Biochemist: The target is a TerB family tellurite resistance protein from Electrothrix: MTESKELSRKEAVERLKRFGITGEKVYLIDLILLIEMIWADGQAQPGELKVLENYLEKHVDRVNKRAGCLVLQLQDARDFVKPYINQRPNPDSIKSLRELVKPISFSSESGVTEKLKNELLHVVIDVGASSVTEYPYDLDERFNTEEKQCLFNIMGALS

The starting minibinder is: MSFKEELIEAVRNGGDIEEVLKKYAKSDSFLFDFYKAVKDMTKEEIKKVLKALVKLAKEVKKDDGKAYDNVKKAIDILGIGYKSN

In silico complex, binder last:
Amino acid sequence: MTESKELSRKEAVERLKRFGITGEKVYLIDLILLIEMIWADGQAQPGELKVLENYLEKHVDRVNKRAGCLVLQLQDARDFVKPYINQRPNPDSIKSLRELVKPISFSSESGVTEKLKNELLHVVIDVGASSVTEYPYDLDERFNTEEKQCLFNIMGALS
Amino acid sequence: MSFKEELIEAVRNGGDIEEVLKKYAKSDSFLFDFYKAVKDMTKEEIKKVLKALVKLAKEVKKDDGKAYDNVKKAIDILGIGYKSN
């Protein structure tokens, strides 16, 4: 068995139990990628936290729409991220969680899955590029080395 | 021919890089396909792609928000910025 072999969704959900992530919280695993980007350079900046906060409602609405019923409330998402933004997660733990996102949330090959991955990547990029810059004509460098590596790690994990 | 193949061919053979990017910029998988295409390019090839992306961003800014968002994010993936005037 190699790291390139994908875990089943069932195996990935079982591994999440070791992190205390069970039940409806499994639907929040995508947010781990935003948290990883927030801490990529060792500091959680207010702009990054703002991007995360703005995304929580959109994510909850998407999960509920796909489920066809109310499985999450916005407060569930806020409670989920709070310990991760209050204290930098253990790097090995966040790496392990990153590898579980695809098998849990994006396991089927479909146009809907590809659209959702693309949308998540947009938000991950927004977190990393939330520093003050004007766009579209006068671009400043928007990523430091740590954030660039983090983005490539996330894109690799979701590919 | 895939986006990756078309983009690489245009970059390496003097093709119309902007036209290839424009063709795929609305695609729901654009950013991951773009990443796969550019991750193995040389710095000189990336400069050509960046020039085309900047030109395309200006072209689609007014009329195509989805393409504009994708193109802006592709520029960010390249990690290249320039200073404000």

Structural biologist: Every structure and outcome here is computed rather than measured.

Biochemist: What happens with lysine in place of the binder's Leu31?

Structural biologist: It falls far behind in the prediction. Leu31, in helix 3, rests against the target's Asn118, Leu121 and His122. Lysine yields no reliable pose, perhaps because its charge suits this partly greasy patch poorly.

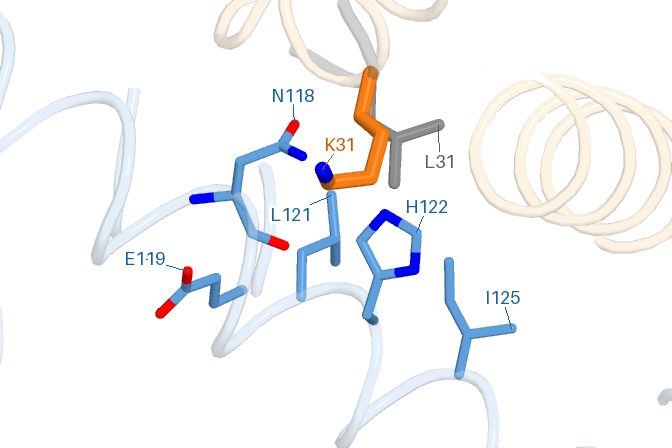
Lysine in place of Leu31 near target Leu121 and His122, with old side chains gray, new ones orange and target residues blue. Dashes in these pictures mark polar contacts in a single prediction; only those that persist from model to model count as bonds in the text.

Biochemist: And arginine in place of Lys36, with asparagine in place of Asp76?

Structural biologist: Predicted binding is weaker. Lys36, in helix 3, only grazes target Ser159, whereas Asp76, in helix 5, forms a salt bridge with target Arg142. Neutral asparagine cannot pair charges, but with two mutations and no dependable pose, the cause stays open.

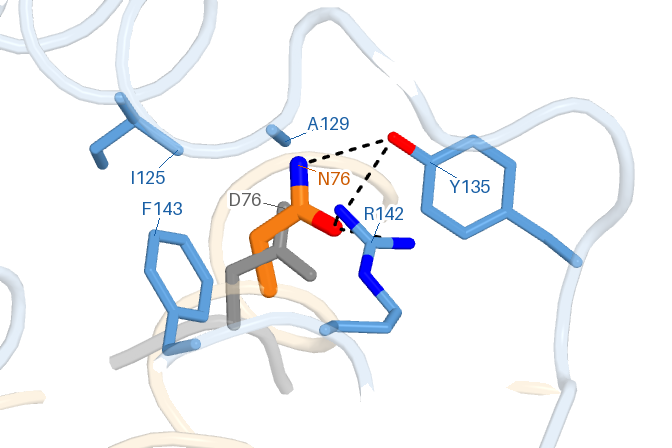
Asparagine in place of Asp76, near target Ile125, Arg142 and Phe143.

Biochemist: What about lysine in place of Val54 and methionine in place of Ser84?

Structural biologist: This design comes out far ahead in the prediction and becomes the running best. Position 54, in helix 4, makes no consistent target contact either way. Met84, in the tail, reaches target Phe152, which serine did not. That hydrophobic contact may help, but neither mutation can take the credit alone.

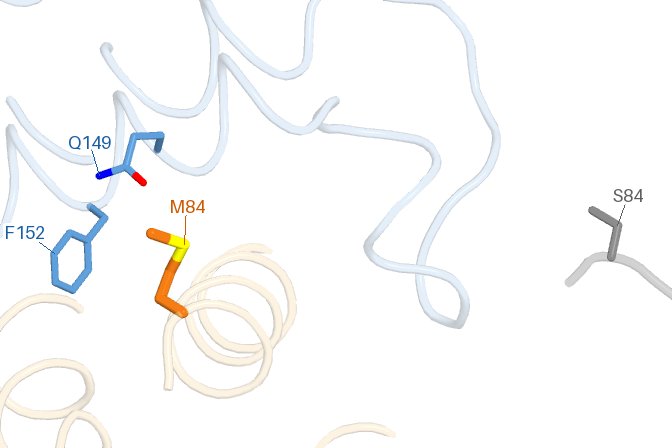
Methionine in place of Ser84, near target Gln149 and Phe152.

Biochemist: Threonine in place of Ile80?

Structural biologist: It is predicted to bind more tightly, and is carried forward. Both helix 5 side chains touch the target's Lys148, Leu151, Phe152 and Met155. Binder Asp76 regains contact with target Ile125, while Met84 leaves Phe152. A smaller residue may seat the helix better, though the contacts hardly settle it.

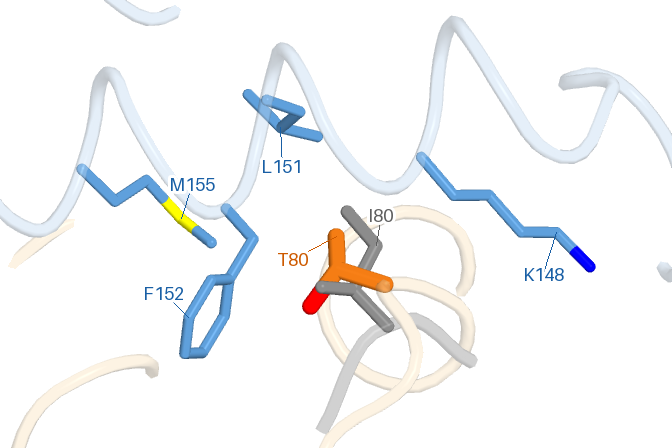
Threonine in place of Ile80, among target Lys148, Leu151, Phe152 and Met155.

Biochemist: Glycine in place of Lys54?

Structural biologist: The prediction puts it far behind. Neither residue steadily touches the target, yet the binder shifts and its Asp28 loses a salt bridge to target Lys115. Flexible glycine may unsettle helix 4.

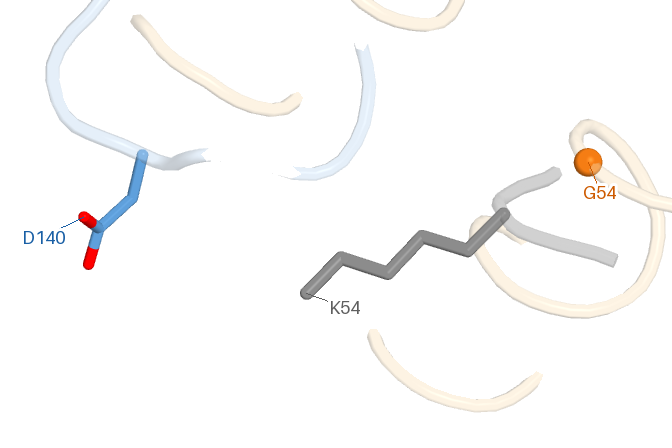
Glycine in place of Lys54, near target Asp140.

Biochemist: How about glutamate in place of Lys72, with asparagine in place of Asp76?

Structural biologist: The pair is predicted to bind more weakly. In helix 5, Glu72 turns a like-charge encounter with target Arg142 into a salt bridge, but Asn76 gives up its own bridge to that arginine, and the pose moves. Apparently the relocated charge pair is no substitute.

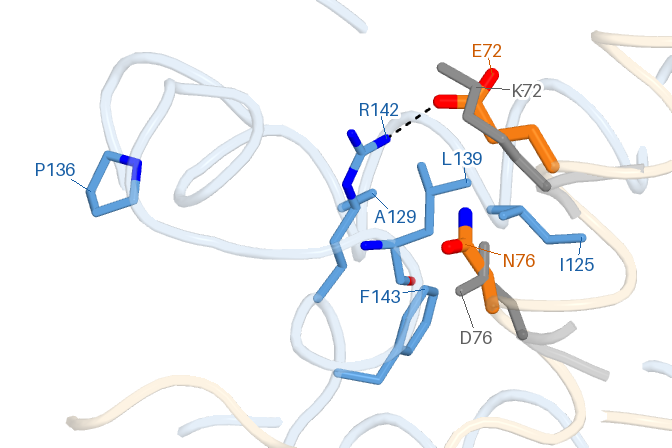
Glutamate in place of Lys72 and asparagine in place of Asp76, near target Leu139 and Arg142.

Biochemist: And tryptophan in place of Lys72?

Structural biologist: It comes out about level in the prediction, so the running best stands. The ring leaves target Leu139 and Arg142 to lie against Tyr135, Pro136 and Tyr137. The binder shifts and loses Asp28's salt bridge, so gains and losses may cancel.

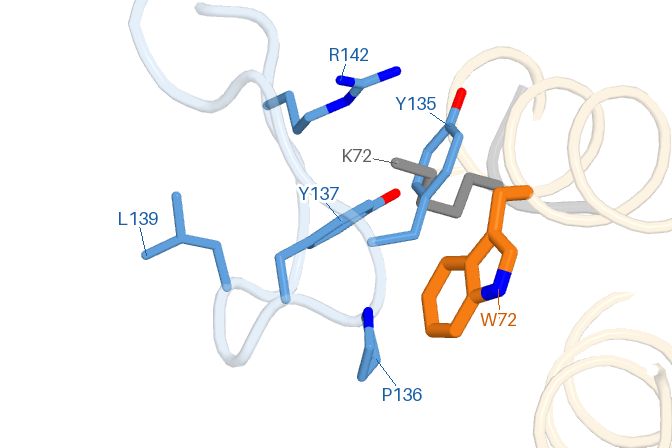
Tryptophan in place of Lys72, near target Tyr135, Pro136 and Tyr137.

Biochemist: Glutamate in place of Asp76?

Structural biologist: Predicted binding is much weaker. Glutamate still touches the target's Ile125 and Phe143, but the bridge to Arg142 disappears and the pose changes. The charge is the same, so side-chain length seems to matter.

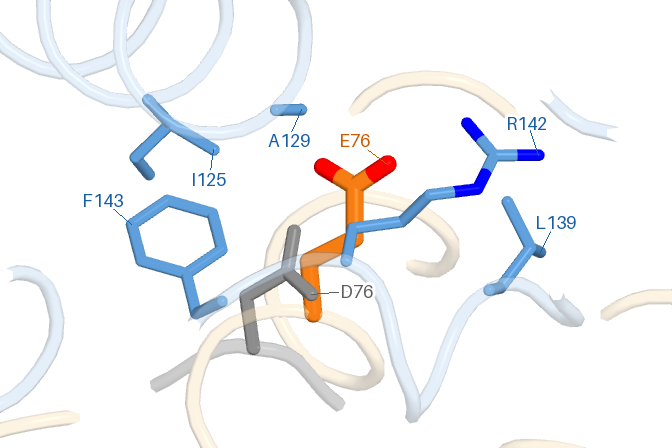
Glutamate in place of Asp76, near target Ile125, Arg142 and Phe143.

Biochemist: What of methionine in place of Tyr35 and leucine in place of Ile77?

Structural biologist: That lands far behind in the prediction. Tyr35 in helix 3 and Ile77 in helix 5 both lean on target Met155, and the variant finds no trustworthy pose. Both replacements are hydrophobic, which suggests shape matters at one or both positions.

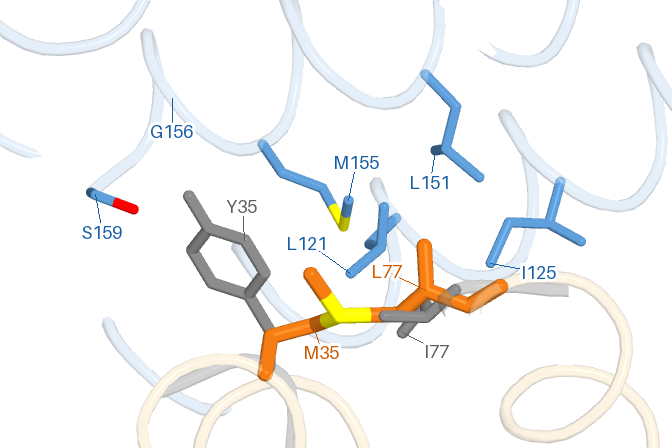
Methionine in place of Tyr35 and leucine in place of Ile77, near target Met155.

Biochemist: Tyrosine in place of Lys73?

Structural biologist: It is expected to bind more weakly. From helix 5, Lys73 hydrogen-bonds to target His122 and forms a salt bridge with Asp126. Tyrosine keeps the packing and hydrogen-bonds to Asp126, but the binder shifts. This acidic spot probably prefers a positive charge.

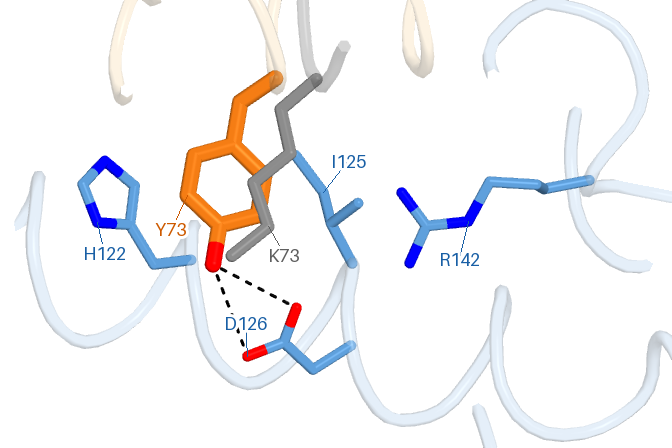
Tyrosine in place of Lys73, near target His122, Ile125 and Asp126.

Biochemist: Serine in place of Leu31, with leucine in place of Ile77?

Structural biologist: The design trails far behind in the prediction. Leu77 still touches target Met155. Ser31 adds hydrogen bonds to target Asn118 and His122 but abandons Leu121, and the pose slips. Polar bonds may not repay lost hydrophobic packing, though Leu77 could share the blame.

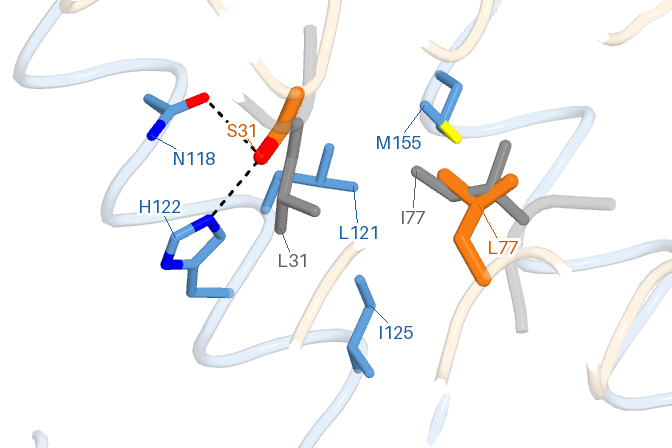
Serine in place of Leu31 and leucine in place of Ile77, near target Asn118, Leu121 and Met155.

Biochemist: Lysine in place of Ser29, with tyrosine in place of Leu31?

Structural biologist: Much weaker binding is predicted. Ser29, in the loop before helix 3, just brushes target Asn118, while Leu31 fits against Leu121 and His122. No convincing pose emerges. Tyrosine may be too bulky, but the lysine's effect cannot be separated.

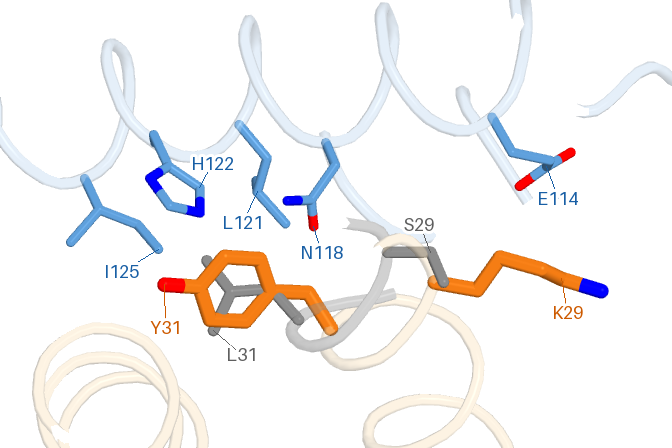
Lysine in place of Ser29 and tyrosine in place of Leu31, near target Glu114, Asn118 and Leu121.

Biochemist: Histidine in place of Gly79?

Structural biologist: It comes out ahead in the prediction and becomes the running best. Glycine, in helix 5, scarcely reaches target Lys148, whereas histidine lies against Glu141 in a target loop. That polar ring plausibly suits the acidic neighbor, outweighing a few contacts lost elsewhere.

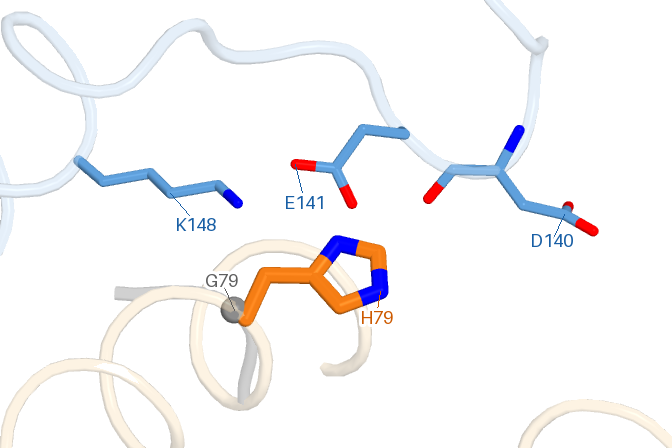
Histidine in place of Gly79, near target Asp140, Glu141 and Lys148.

Biochemist: Phenylalanine in place of Ile77, with glycine in place of His79?

Structural biologist: The prediction leaves it far behind. Glycine forfeits target Glu141, and Phe77 touches Leu151 instead of Met155. As the binder moves, Leu31 and Phe32 lose backbone hydrogen bonds to target Asn118. Removing histidine undoes a gain, and the bulky ring probably adds to the cost.

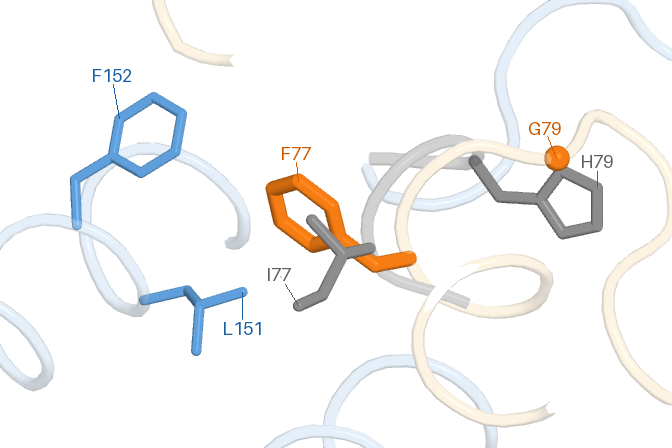
Phenylalanine in place of Ile77 and glycine in place of His79, near target Leu151 and Phe152.

Biochemist: Threonine in place of Ser29, with tryptophan in place of Phe32?

Structural biologist: This design is predicted to bind more tightly, and becomes the running best. Thr29 settles against the target's Glu114 and Lys115. Trp32, in helix 3, loses Leu121 but keeps phenylalanine's other contacts and adds a hydrogen bond to Glu114, which its ring NH can supply. Either mutation, or both, could explain the gain.

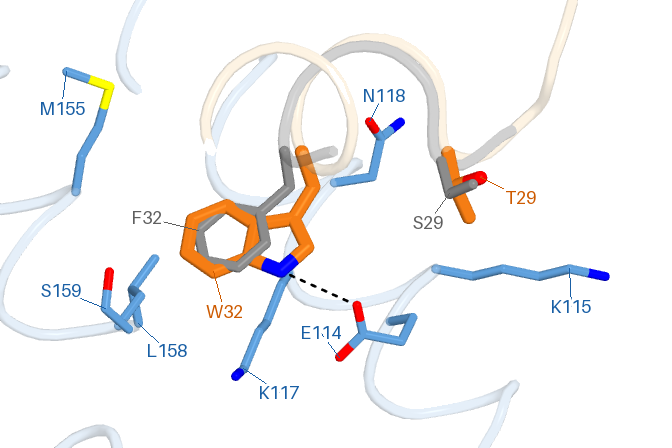
Threonine in place of Ser29 and tryptophan in place of Phe32, near target Glu114, Lys115 and Asn118.

Biochemist: Which design is best overall?

Structural biologist: That one, far ahead of the start in the prediction, with a confidently modelled interface. It carries Thr29, Trp32, Lys54, His79, Thr80 and Met84: MSFKEELIEAVRNGGDIEEVLKKYAKSDTFLWDFYKAVKDMTKEEIKKVLKALKKLAKEVKKDDGKAYDNVKKAIDILHTGYKMN

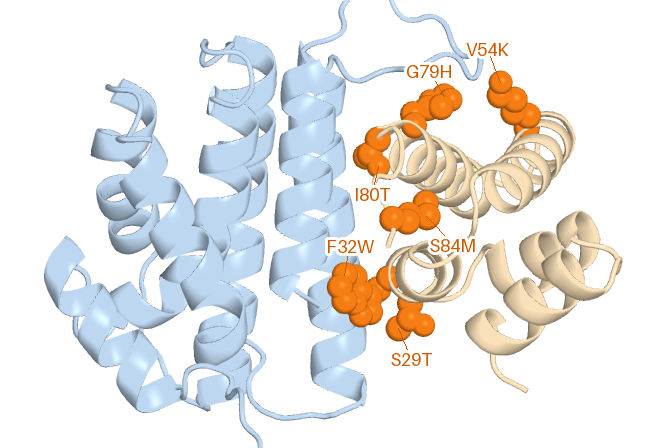
The final complex, with the target pale blue, the binder pale orange and the mutated side chains as orange spheres.

Biochemist: So what does this target want from a binder?

Structural biologist: The predictions favor an interface carried by helices 3 and 5. Hydrophobic binder residues cover the target's helices: Leu31 on Leu121, and Tyr35 and Ile77 on Met155. Charges pair up beside them, with Lys73 meeting target Asp126 and the short Asp76 meeting Arg142. Around the edges, the predictions favor binder Thr29 together with Trp32 by target Glu114, His79 against Glu141, and a small Thr80 by Leu151, while position 72 tolerates tryptophan. They disfavor lysine at 31, glycine at 54, tyrosine at 73 and a longer acid at 76. Paired mutations also suggest avoiding serine or tyrosine at 31, a neutral residue at 76, and reshaped side chains at 35 or 77.